# Reading a Nanobody Interface on a NUDIX Domain, One Mutant at a Time

The most distinctive feature of this site is a pair of neighbouring aspartates on a surface otherwise crowded with arginines. A binder here has to answer both charges, and also cover the nonpolar and aromatic residues between them. The target is a NUDIX domain-containing protein from Dickeya, and the binder is a nanobody. In this document, structures and binding effects alike are computational inferences rather than observations.

Target sequence: MKSTTRAIRFVLPPNTIRNMTNGIFLPPLISCCIPLIRRDIVIRCACLVHYLNNQLLVVKPRNKNVWYLPGGKIDDGENIRSALIRELQEELNIQLREEDITYLRSVIGPSHDYFDDTLLHCFTTTAASLDIQPNNEIEQARYIAYGDVEVAPLVSAFIR

Starting nanobody, the first parent: EVQLVESGGGTVQPGGSLRLSCEVSGTGFHIIIMGWDRQAPGKQRELVATIRISGITNYADSVKGRFAISRDKDKNTVYLEMNNLKPEDTAVYYCDVEYFDPEDEEEYRSWGQGTQVTVSS

Co-folded model of the target and the binder:
């Protein structure tokens, strides 16, 4: 699914290609046919960073011993904002629109669950409060301060 | 806009060493992976080495144990230290970066103009 507010750029600088999951756009460049050695798989996720009273919203999935930012893996062909909106609905019954979320930053580092690094695209929300209803897949959602629970490696950078 | 400037190429004898540098400049993007490709005359471009921003490295089998990739976190500069060079390492070496652009929320791969490495007896 393509976001209408984030149009794909069709004119690229020389020596540049787009790295999309549903296809690589190959400009007229000298090295278009040589595959890279892909030893570095990166797991791409979209996540929510939301605070209430200076505490960070985190979730504990069933069958996991650590807490994560709400969100999850971006599906093939899915844009980042659509992935976050889908995951928030699935995990917490939160309905946000693209205009309700704002890009914060991206971080890359070790994953709790995977051999490969995780790239988190993190967003905030303008919603004043969230009506959080965890589904069966999520055991609990909490607002936390530093040291309250064990979090996945990249989450600790967001705790206040 | 991302710009890449390679340097450090030259001519050396077999067994020699060279250190390549690449400065990645520009603002408003997040670097994911940096690396080096090479293309020898009459051959296809091949990946030489990569380094994730986390520090994890990978190498082509042909250069393992001889080449070392590293980065300077403060300057967005990536290096390739090449030791025990062989005639088959002769190629144009390209700096390659994969990055995320928050403006259009897409990932890109860009490379520089290349720097020549020649290993001759």
């Amino acid at each position: 699914m393509k976001s209408t507010t984030r149009a794909i750029r069709f004119v690229l600088p020389p020596n540049t290609i787009r790295n999309m999951t549903n296809g690589i756009f190959l400009p007229p460049l000298i090295s278009c046919c040589i595959p890279l050695i892909r030893r570095d798989i990166v797991i791409r996720c979209a996540c929510l960073v939301h605070y209430l009273n200076n505490q960070l919203l985190v979730v504990k999935p069933r069958n996991k011993n650590v807490w994560y930012l709400p969100g999850g893996k971006i599906d093939d062909g899915e844009n980042i904002r659509s992935a976050l909106i889908r995951e928030l609905q699935e995990e917490l019954n939160i309905q946000l629109r693209e205009e309700d979320i704002t890009y914060l930053r991206s971080v890359i580092g070790p994953s709790h669950d995977y051999f490969d690094d995780t790239l988190l695209h993190c967003f905030t929300t303008t919603a004043a409060s969230l009506d959080i209803q965890p589904n069966n897949e999520i055991e609990q959602a909490r607002y936390i301060a530093y040291g309250d629970v064990e979090v996945a490696p990249l989450v600790s950078a967001f705790i206040r | 806009e991302v710009q890449l400037v390679e340097s450090g190429g030259g001519t050396v004898q077999p067994g020699g060493s060279l250190r390549l540098s690449c400065e990645v400049s520009g603002t408003g993007f997040h670097i994911i992976i940096m690396g080096w490709d090479r293309q020898a005359p009459g051959k296809q471009r091949e990946l030489v080495a990569t380094i994730r921003i986390s520090g994890i490295t990978n190498y082509a089998d042909s250069v393992k144990g001889r080449f070392a990739i590293s980065r300077d976190k403060d300057k967005n500069t990536v290096y390739l230290e090449m030791n025990n060079l062989k005639p088959e390492d002769t190629a144009v070496y390209y700096c390659d970066v994969e990055y995320f652009d928050p403006e259009d929320e897409e990932e890109y791969r860009s490379w520089g103009q290349g720097t020549q490495v020649t290993v001759s007896s």

Numbering runs sequentially along each chain. The aspartates are Asp116 and Asp117 of the target; its arginines include Arg18, Arg38, Arg44 and Arg81. In the starting model, the binder's CDR2 faces the aspartates through Arg52, while its long CDR3 lies among the arginines, with Glu105 and Glu107 forming salt bridges. Every mutation below is in the binder.

1. The first mutant carries E103D + Y108E, both in CDR3, and is predicted to be damaging, so the parent stays. Tyr108 packs on target residues Leu12, Thr16 and Arg18; Glu108 keeps only Thr16 and adds a salt bridge with Arg18. Residue 103 is marginal before and after. Perhaps the new charge pair does not repay the lost aromatic packing.

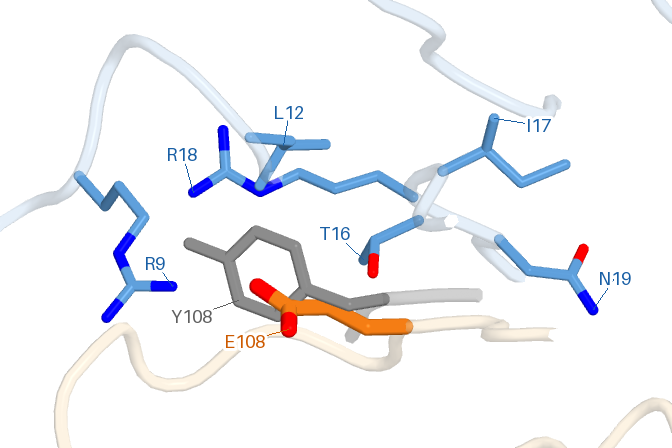
Close-up of Y108E, with the old side chain gray, the new one orange and target residues including Leu12, Thr16 and Arg18 blue. Here and below, any dashes link polar atoms that lie close in one sampled model; the text goes by what most predictions agree on, which may be fewer bonds.

2. Next comes Y99T + E105W + R109I, all in CDR3. The prediction is again damaging, and the parent is kept. Trp105 gives up the salt bridges of Glu105 with the target's Arg6 and Arg81 but packs on both, and on Tyr103 and Phe123. Ile109 keeps the backbone pairing with Ile17 and adds packing there. Thr99 loses a marginal contact. The binder shifts slightly, and the contacts do not explain the result.

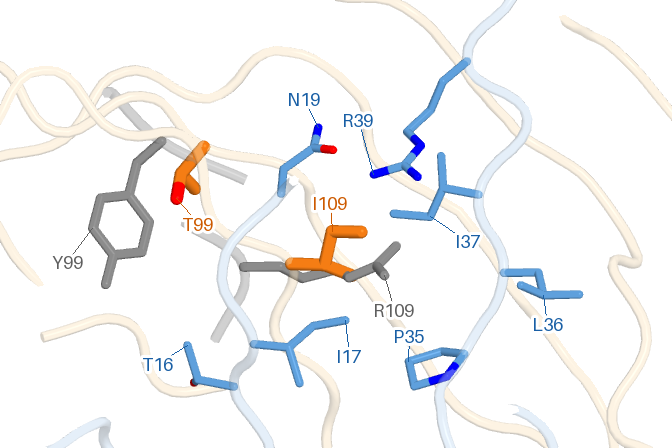
Close-up of R109I and Y99T near target residues Thr16, Ile17, Asn19 and Leu36.

3. In CDR2, the mutant R52H + I53A is predicted to be advantageous and becomes the new parent. Arg52 forms salt bridges with the target's Asp40, Asp116 and Asp117; His52 has only a hydrogen bond and packing at Asp40. Ala53, though smaller, still packs on Ile108. The binder's Ile32 and Ile33 now reach Val42, and this added nonpolar contact may offset the lost charge pairs.

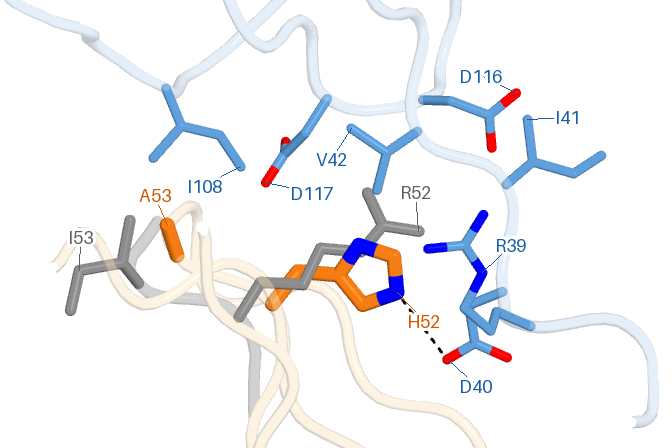
Close-up of R52H and I53A near target residues Asp40, Val42, Ile108, Asp116 and Asp117.

4. E105Y + Y108I + S110D alters three CDR3 positions, and is predicted to be strongly damaging; the parent stands. Tyr105 packs on the target's Arg81 and Phe123 without the former salt bridges. Ile108 retains only Arg9. Asp110 loses Ser110's hydrogen bond to Thr16 and packs on Arg9 instead. The binder also shifts, losing contacts in CDR1. The loss of polar pairing at Thr16 is one plausible contributor.

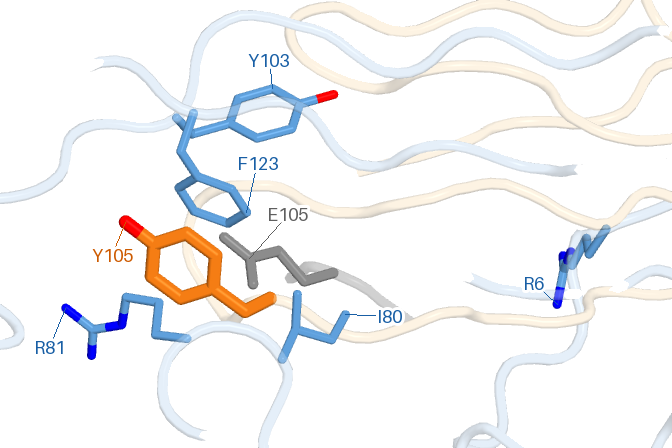
Close-up of E105Y near target residues Arg6, Ile80, Arg81, Tyr103 and Phe123.

5. With Ser110 left alone, E105Y + Y108Q is also predicted to be strongly damaging, and the parent is unchanged. Tyr105 makes the same contacts as in the previous mutant, while Gln108 keeps only Thr16 of the four target residues Tyr108 touched. Ile32 and Ile33 lose Val42, although His52 gains a hydrogen bond to Asp117. Gln is smaller than Tyr and not aromatic, which may account for the lost packing, but hardly for so large an effect.

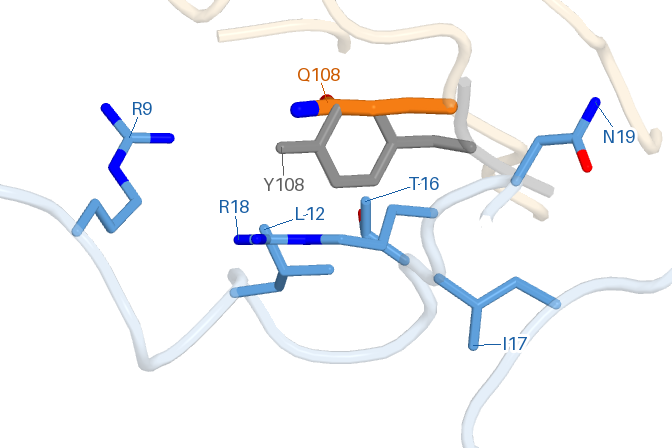
Close-up of Y108Q near target residues Arg9, Leu12, Thr16 and Arg18.

6. H30V + Y108K pairs a CDR1 change with one in CDR3. It is predicted to be tolerated, with no clear gain, so the parent remains. Val30 loses the hydrogen bond of His30 to the target's Tyr103 but still packs on Ser106. Lys108 leaves its old partners for Thr5 as the binder shifts. Ala53 gains a backbone hydrogen bond to Asp117, which may offset some of the losses.

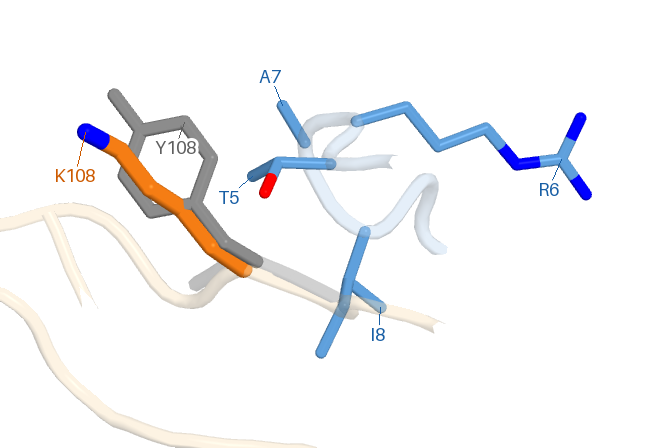
Close-up of Y108K, with the old binder laid onto the new pose, near target residues Thr5, Arg6, Ala7 and Ile8.

7. The CDR1 mutant H30R + I31Y is predicted to be neutral, and the parent carries on. Arg30 has only a marginal contact with the target's Tyr103, and Tyr31 finds no lasting partner. Packing on Val42 disappears, yet His52 gains contact with Asp117 and Glu107 a hydrogen bond to His121. These new polar contacts may balance the loss.

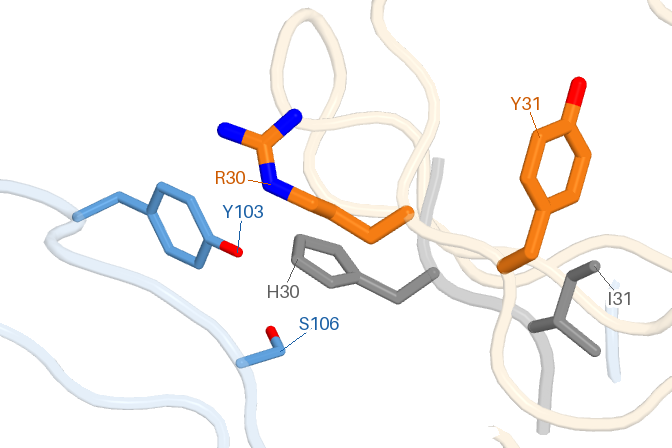
Close-up of H30R and I31Y near target residues Tyr103 and Ser106.

8. E107D + Y108K changes adjacent CDR3 residues and is predicted to be severely damaging; the parent is retained. Asp107 keeps the salt bridge with the target's Arg44 but loses the backbone pairing and packing at Asn19. Lys108 is left with a marginal contact at Arg6. The binder shifts as well. Asp has the same charge as Glu but is shorter, which may make it a poorer fit between these partners.

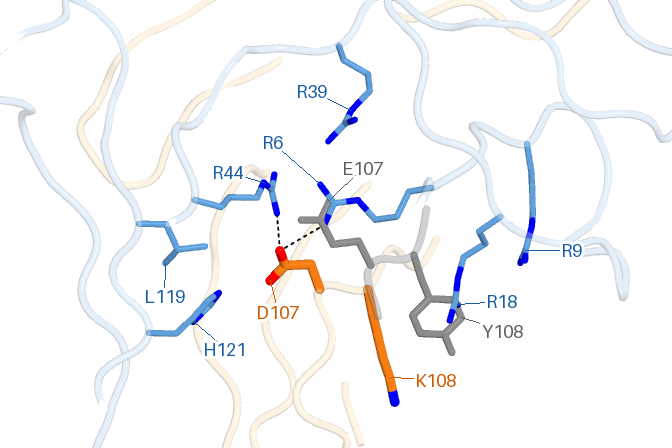
Close-up of E107D and Y108K near target residues Arg6, Arg18, Arg44 and His121.

9. One mutation in each CDR gives H30V + H52R + E98Q, predicted to be advantageous and adopted as the parent. Arg52, back at its original identity, forms a salt bridge with the target's Asp116 and contacts Ile41. Gln98 trades Glu98's salt bridge with Arg39 for packing on Ile37 and Arg38 and a hydrogen bond to the backbone of Arg38. Val30 packs on Ser106 and Ile108. Positive charge facing Asp116 is a likely help, though the three mutations are not separated.

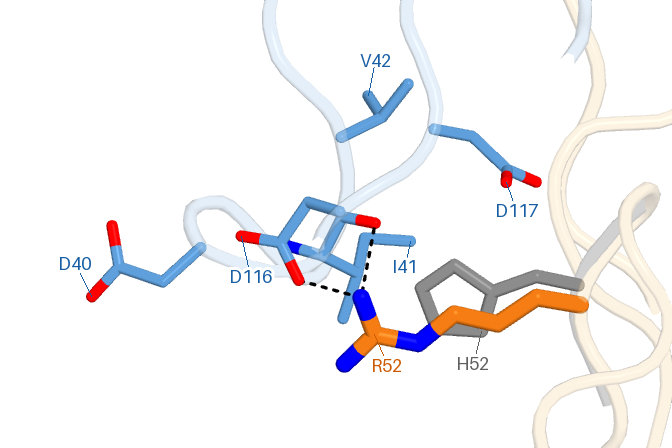
Close-up of H52R near target residues Asp40, Ile41, Asp116 and Asp117.

10. I31Y + E105L + Y108K is predicted to be advantageous, and it replaces the parent. Leu105 gives up the salt bridges with the target's Arg6 and Arg81 and packs on Tyr103. Lys108 this time holds Leu12, Thr16 and Arg18, and the neighbouring Glu106 gains a salt bridge with Arg18. Tyr31 stays marginal. A nonpolar Leu beside an aromatic ring is a reasonable match, but its share of the gain is unknown.

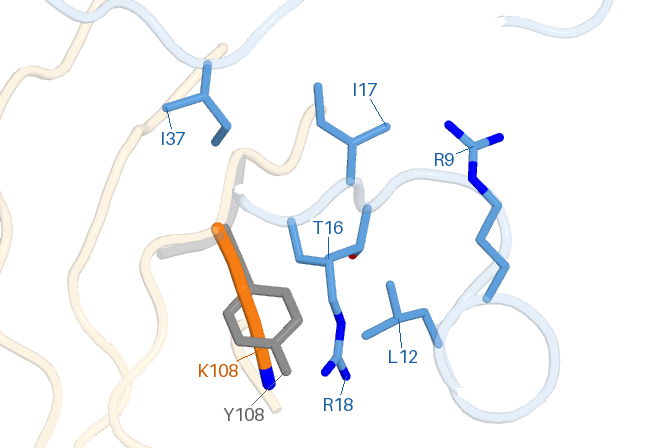
Close-up of Y108K near target residues Arg9, Leu12, Thr16 and Arg18.

11. I33G + R52P + Q98N is predicted to be damaging, so the parent holds. Gly33 loses the packing of Ile33 on the target's Ile41, Pro52 loses the salt bridge with Asp116, and Asn98 packs on Arg39 rather than on Ile37 and Arg38. The binder adopts a different pose, which blurs any comparison by position. Still, Pro has no charge to offer an aspartate.

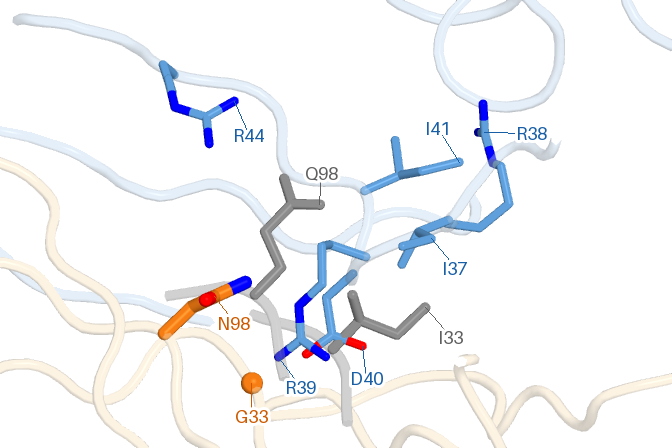
Close-up of Q98N and I33G near target residues Ile37, Arg38, Asp40 and Ile41.

12. For the CDR3 mutant P102R + L105W + R109N, the prediction is damaging and the parent is kept. Arg102 loses the packing of Pro102 on the target's Tyr103. Trp105 gains Ile80, Arg81 and Phe123. Asn109 swaps its backbone pairing from Ile17 to Arg6 and loses Pro35, Leu36 and Arg38. The binder shifts, and Asn's shorter side chain may be part of the reason that those contacts vanish.

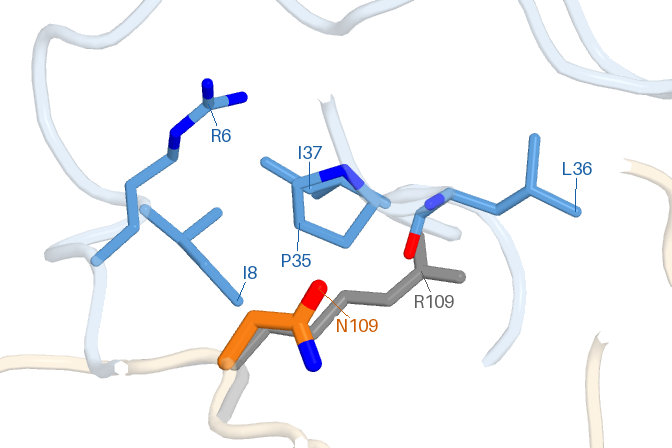
Close-up of R109N, with the old binder laid onto the new pose, near target residues Arg6, Ile8, Pro35 and Leu36.

13. F29L + V30R + E107D is predicted to be damaging and does not displace the parent. Residue 29 has no steady target contact either way. Arg30 gains a hydrogen bond to the backbone of the target's Ser106 but loses Ile108. Asp107 again keeps Arg44 and loses the pairing with Asn19. The shorter acid may be at fault here too, though it is not tested alone.

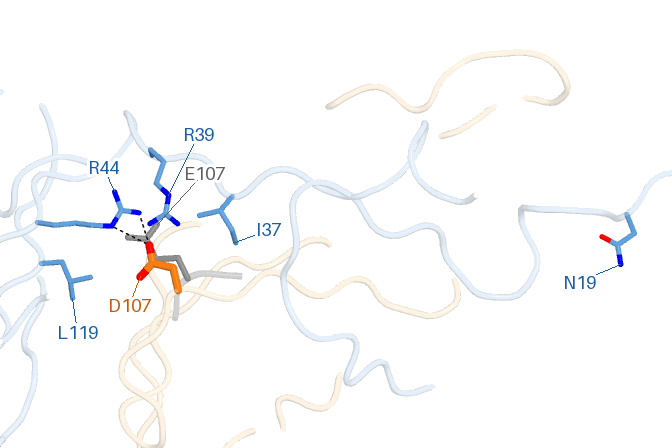
Close-up of E107D near target residues Asn19, Ile37, Arg44 and Leu119.

14. E107Y + S110H, also in CDR3, is predicted to be damaging; the parent stays in place. Tyr107 packs on the target's Arg44, Leu119 and His121 and hydrogen-bonds to His121, but the Arg44 salt bridge and Asn19 pairing are gone. His110 loses the hydrogen bond to Thr16. A neutral Tyr cannot replace Glu's charge opposite Arg44, a likely part of the cost.

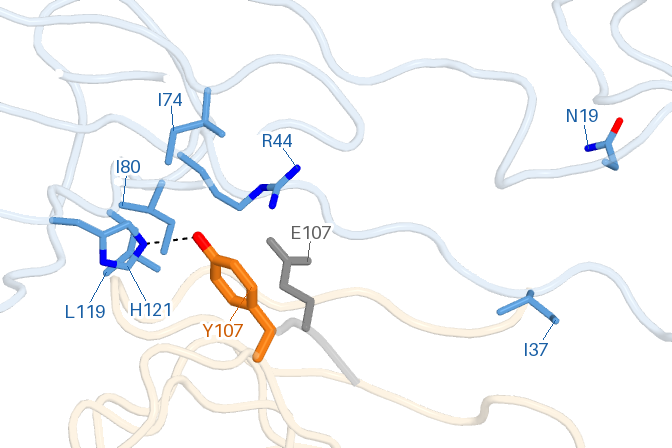
Close-up of E107Y near target residues Asn19, Arg44, Leu119 and His121.

15. S54R + L105N + R109F is predicted to be highly damaging, leaving the parent as it was. Arg54 forms a salt bridge with the target's Asp117, an apparent gain. Against it, Asn105 loses Tyr103, and Phe109 gives up its pairing with Ile17 and packs only on Ile34. The binder shifts and Glu106 loses Arg18. Polar Asn may suit the Tyr103 surface less well than Leu.

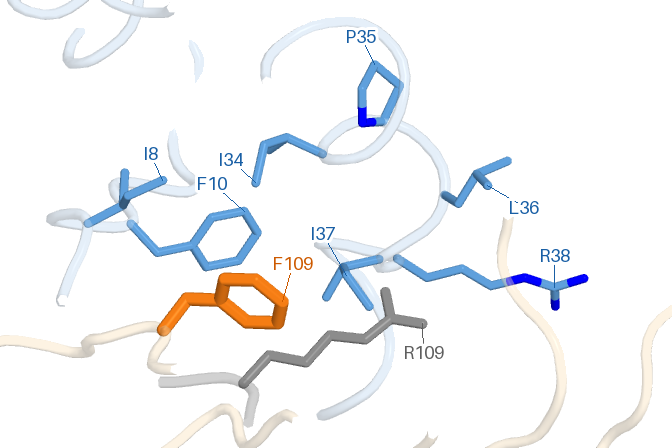
Close-up of R109F near target residues Ile34, Pro35, Leu36 and Arg38.

The best design overall is the mutant from paragraph 10, predicted to be far more advantageous than the start. It differs by H30V + I31Y + I53A + E98Q + E105L + Y108K.

Final nanobody: EVQLVESGGGTVQPGGSLRLSCEVSGTGFVYIIMGWDRQAPGKQRELVATIRASGITNYADSVKGRFAISRDKDKNTVYLEMNNLKPEDTAVYYCDVQYFDPEDLEEKRSWGQGTQVTVSS

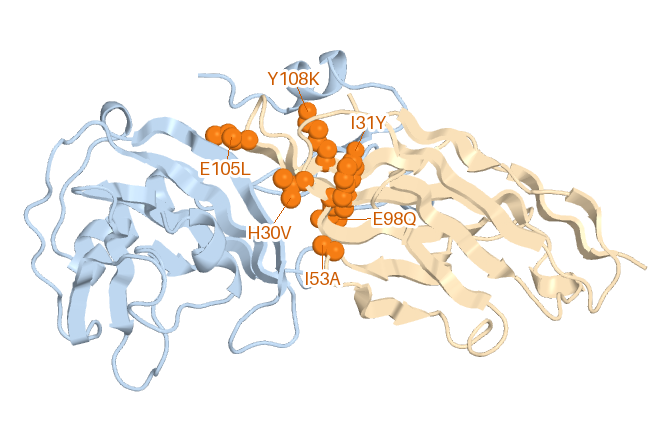
The whole final complex, target pale blue and binder pale orange, with the side chains that differ from the start as orange spheres.

What does this target want from a binder? Opposite Asp116 and Asp117, the predictions favor Arg52 and Ser54, with small Ala53 between them; His52 also appears in an advantageous mutant, whereas Pro52 does not. In CDR1, nonpolar Ile32 and Ile33 cover Ile41, Val42 and Ile108, and Val30 suits Ser106 and Ile108 better than a charged Arg appears to.

In CDR3, Glu107 is the clearest preference: Asp and Tyr occur only in damaging mutants, and both lose the Asn19 pairing. Ser110 is similar, since Asp and His each lose Thr16. Arg109 is best kept, despite lying near the like-charged Arg38, because Ile, Asn and Phe all coincide with damage. Gln98 suits Ile37 and Arg38. Near Tyr103, Leu105 joins Phe100 and Pro102, while Trp, Tyr and Asn at 105 are best avoided. Position 108 depends on context: Lys ranges from advantageous to strongly damaging, but Glu, Gln and Ile appear only in damaging mutants.

Nearly all of these mutations were combined, so each preference is a lead to test singly. The broader lesson is that a new salt bridge or a larger side chain does not guarantee a better predicted binder if existing contacts are lost.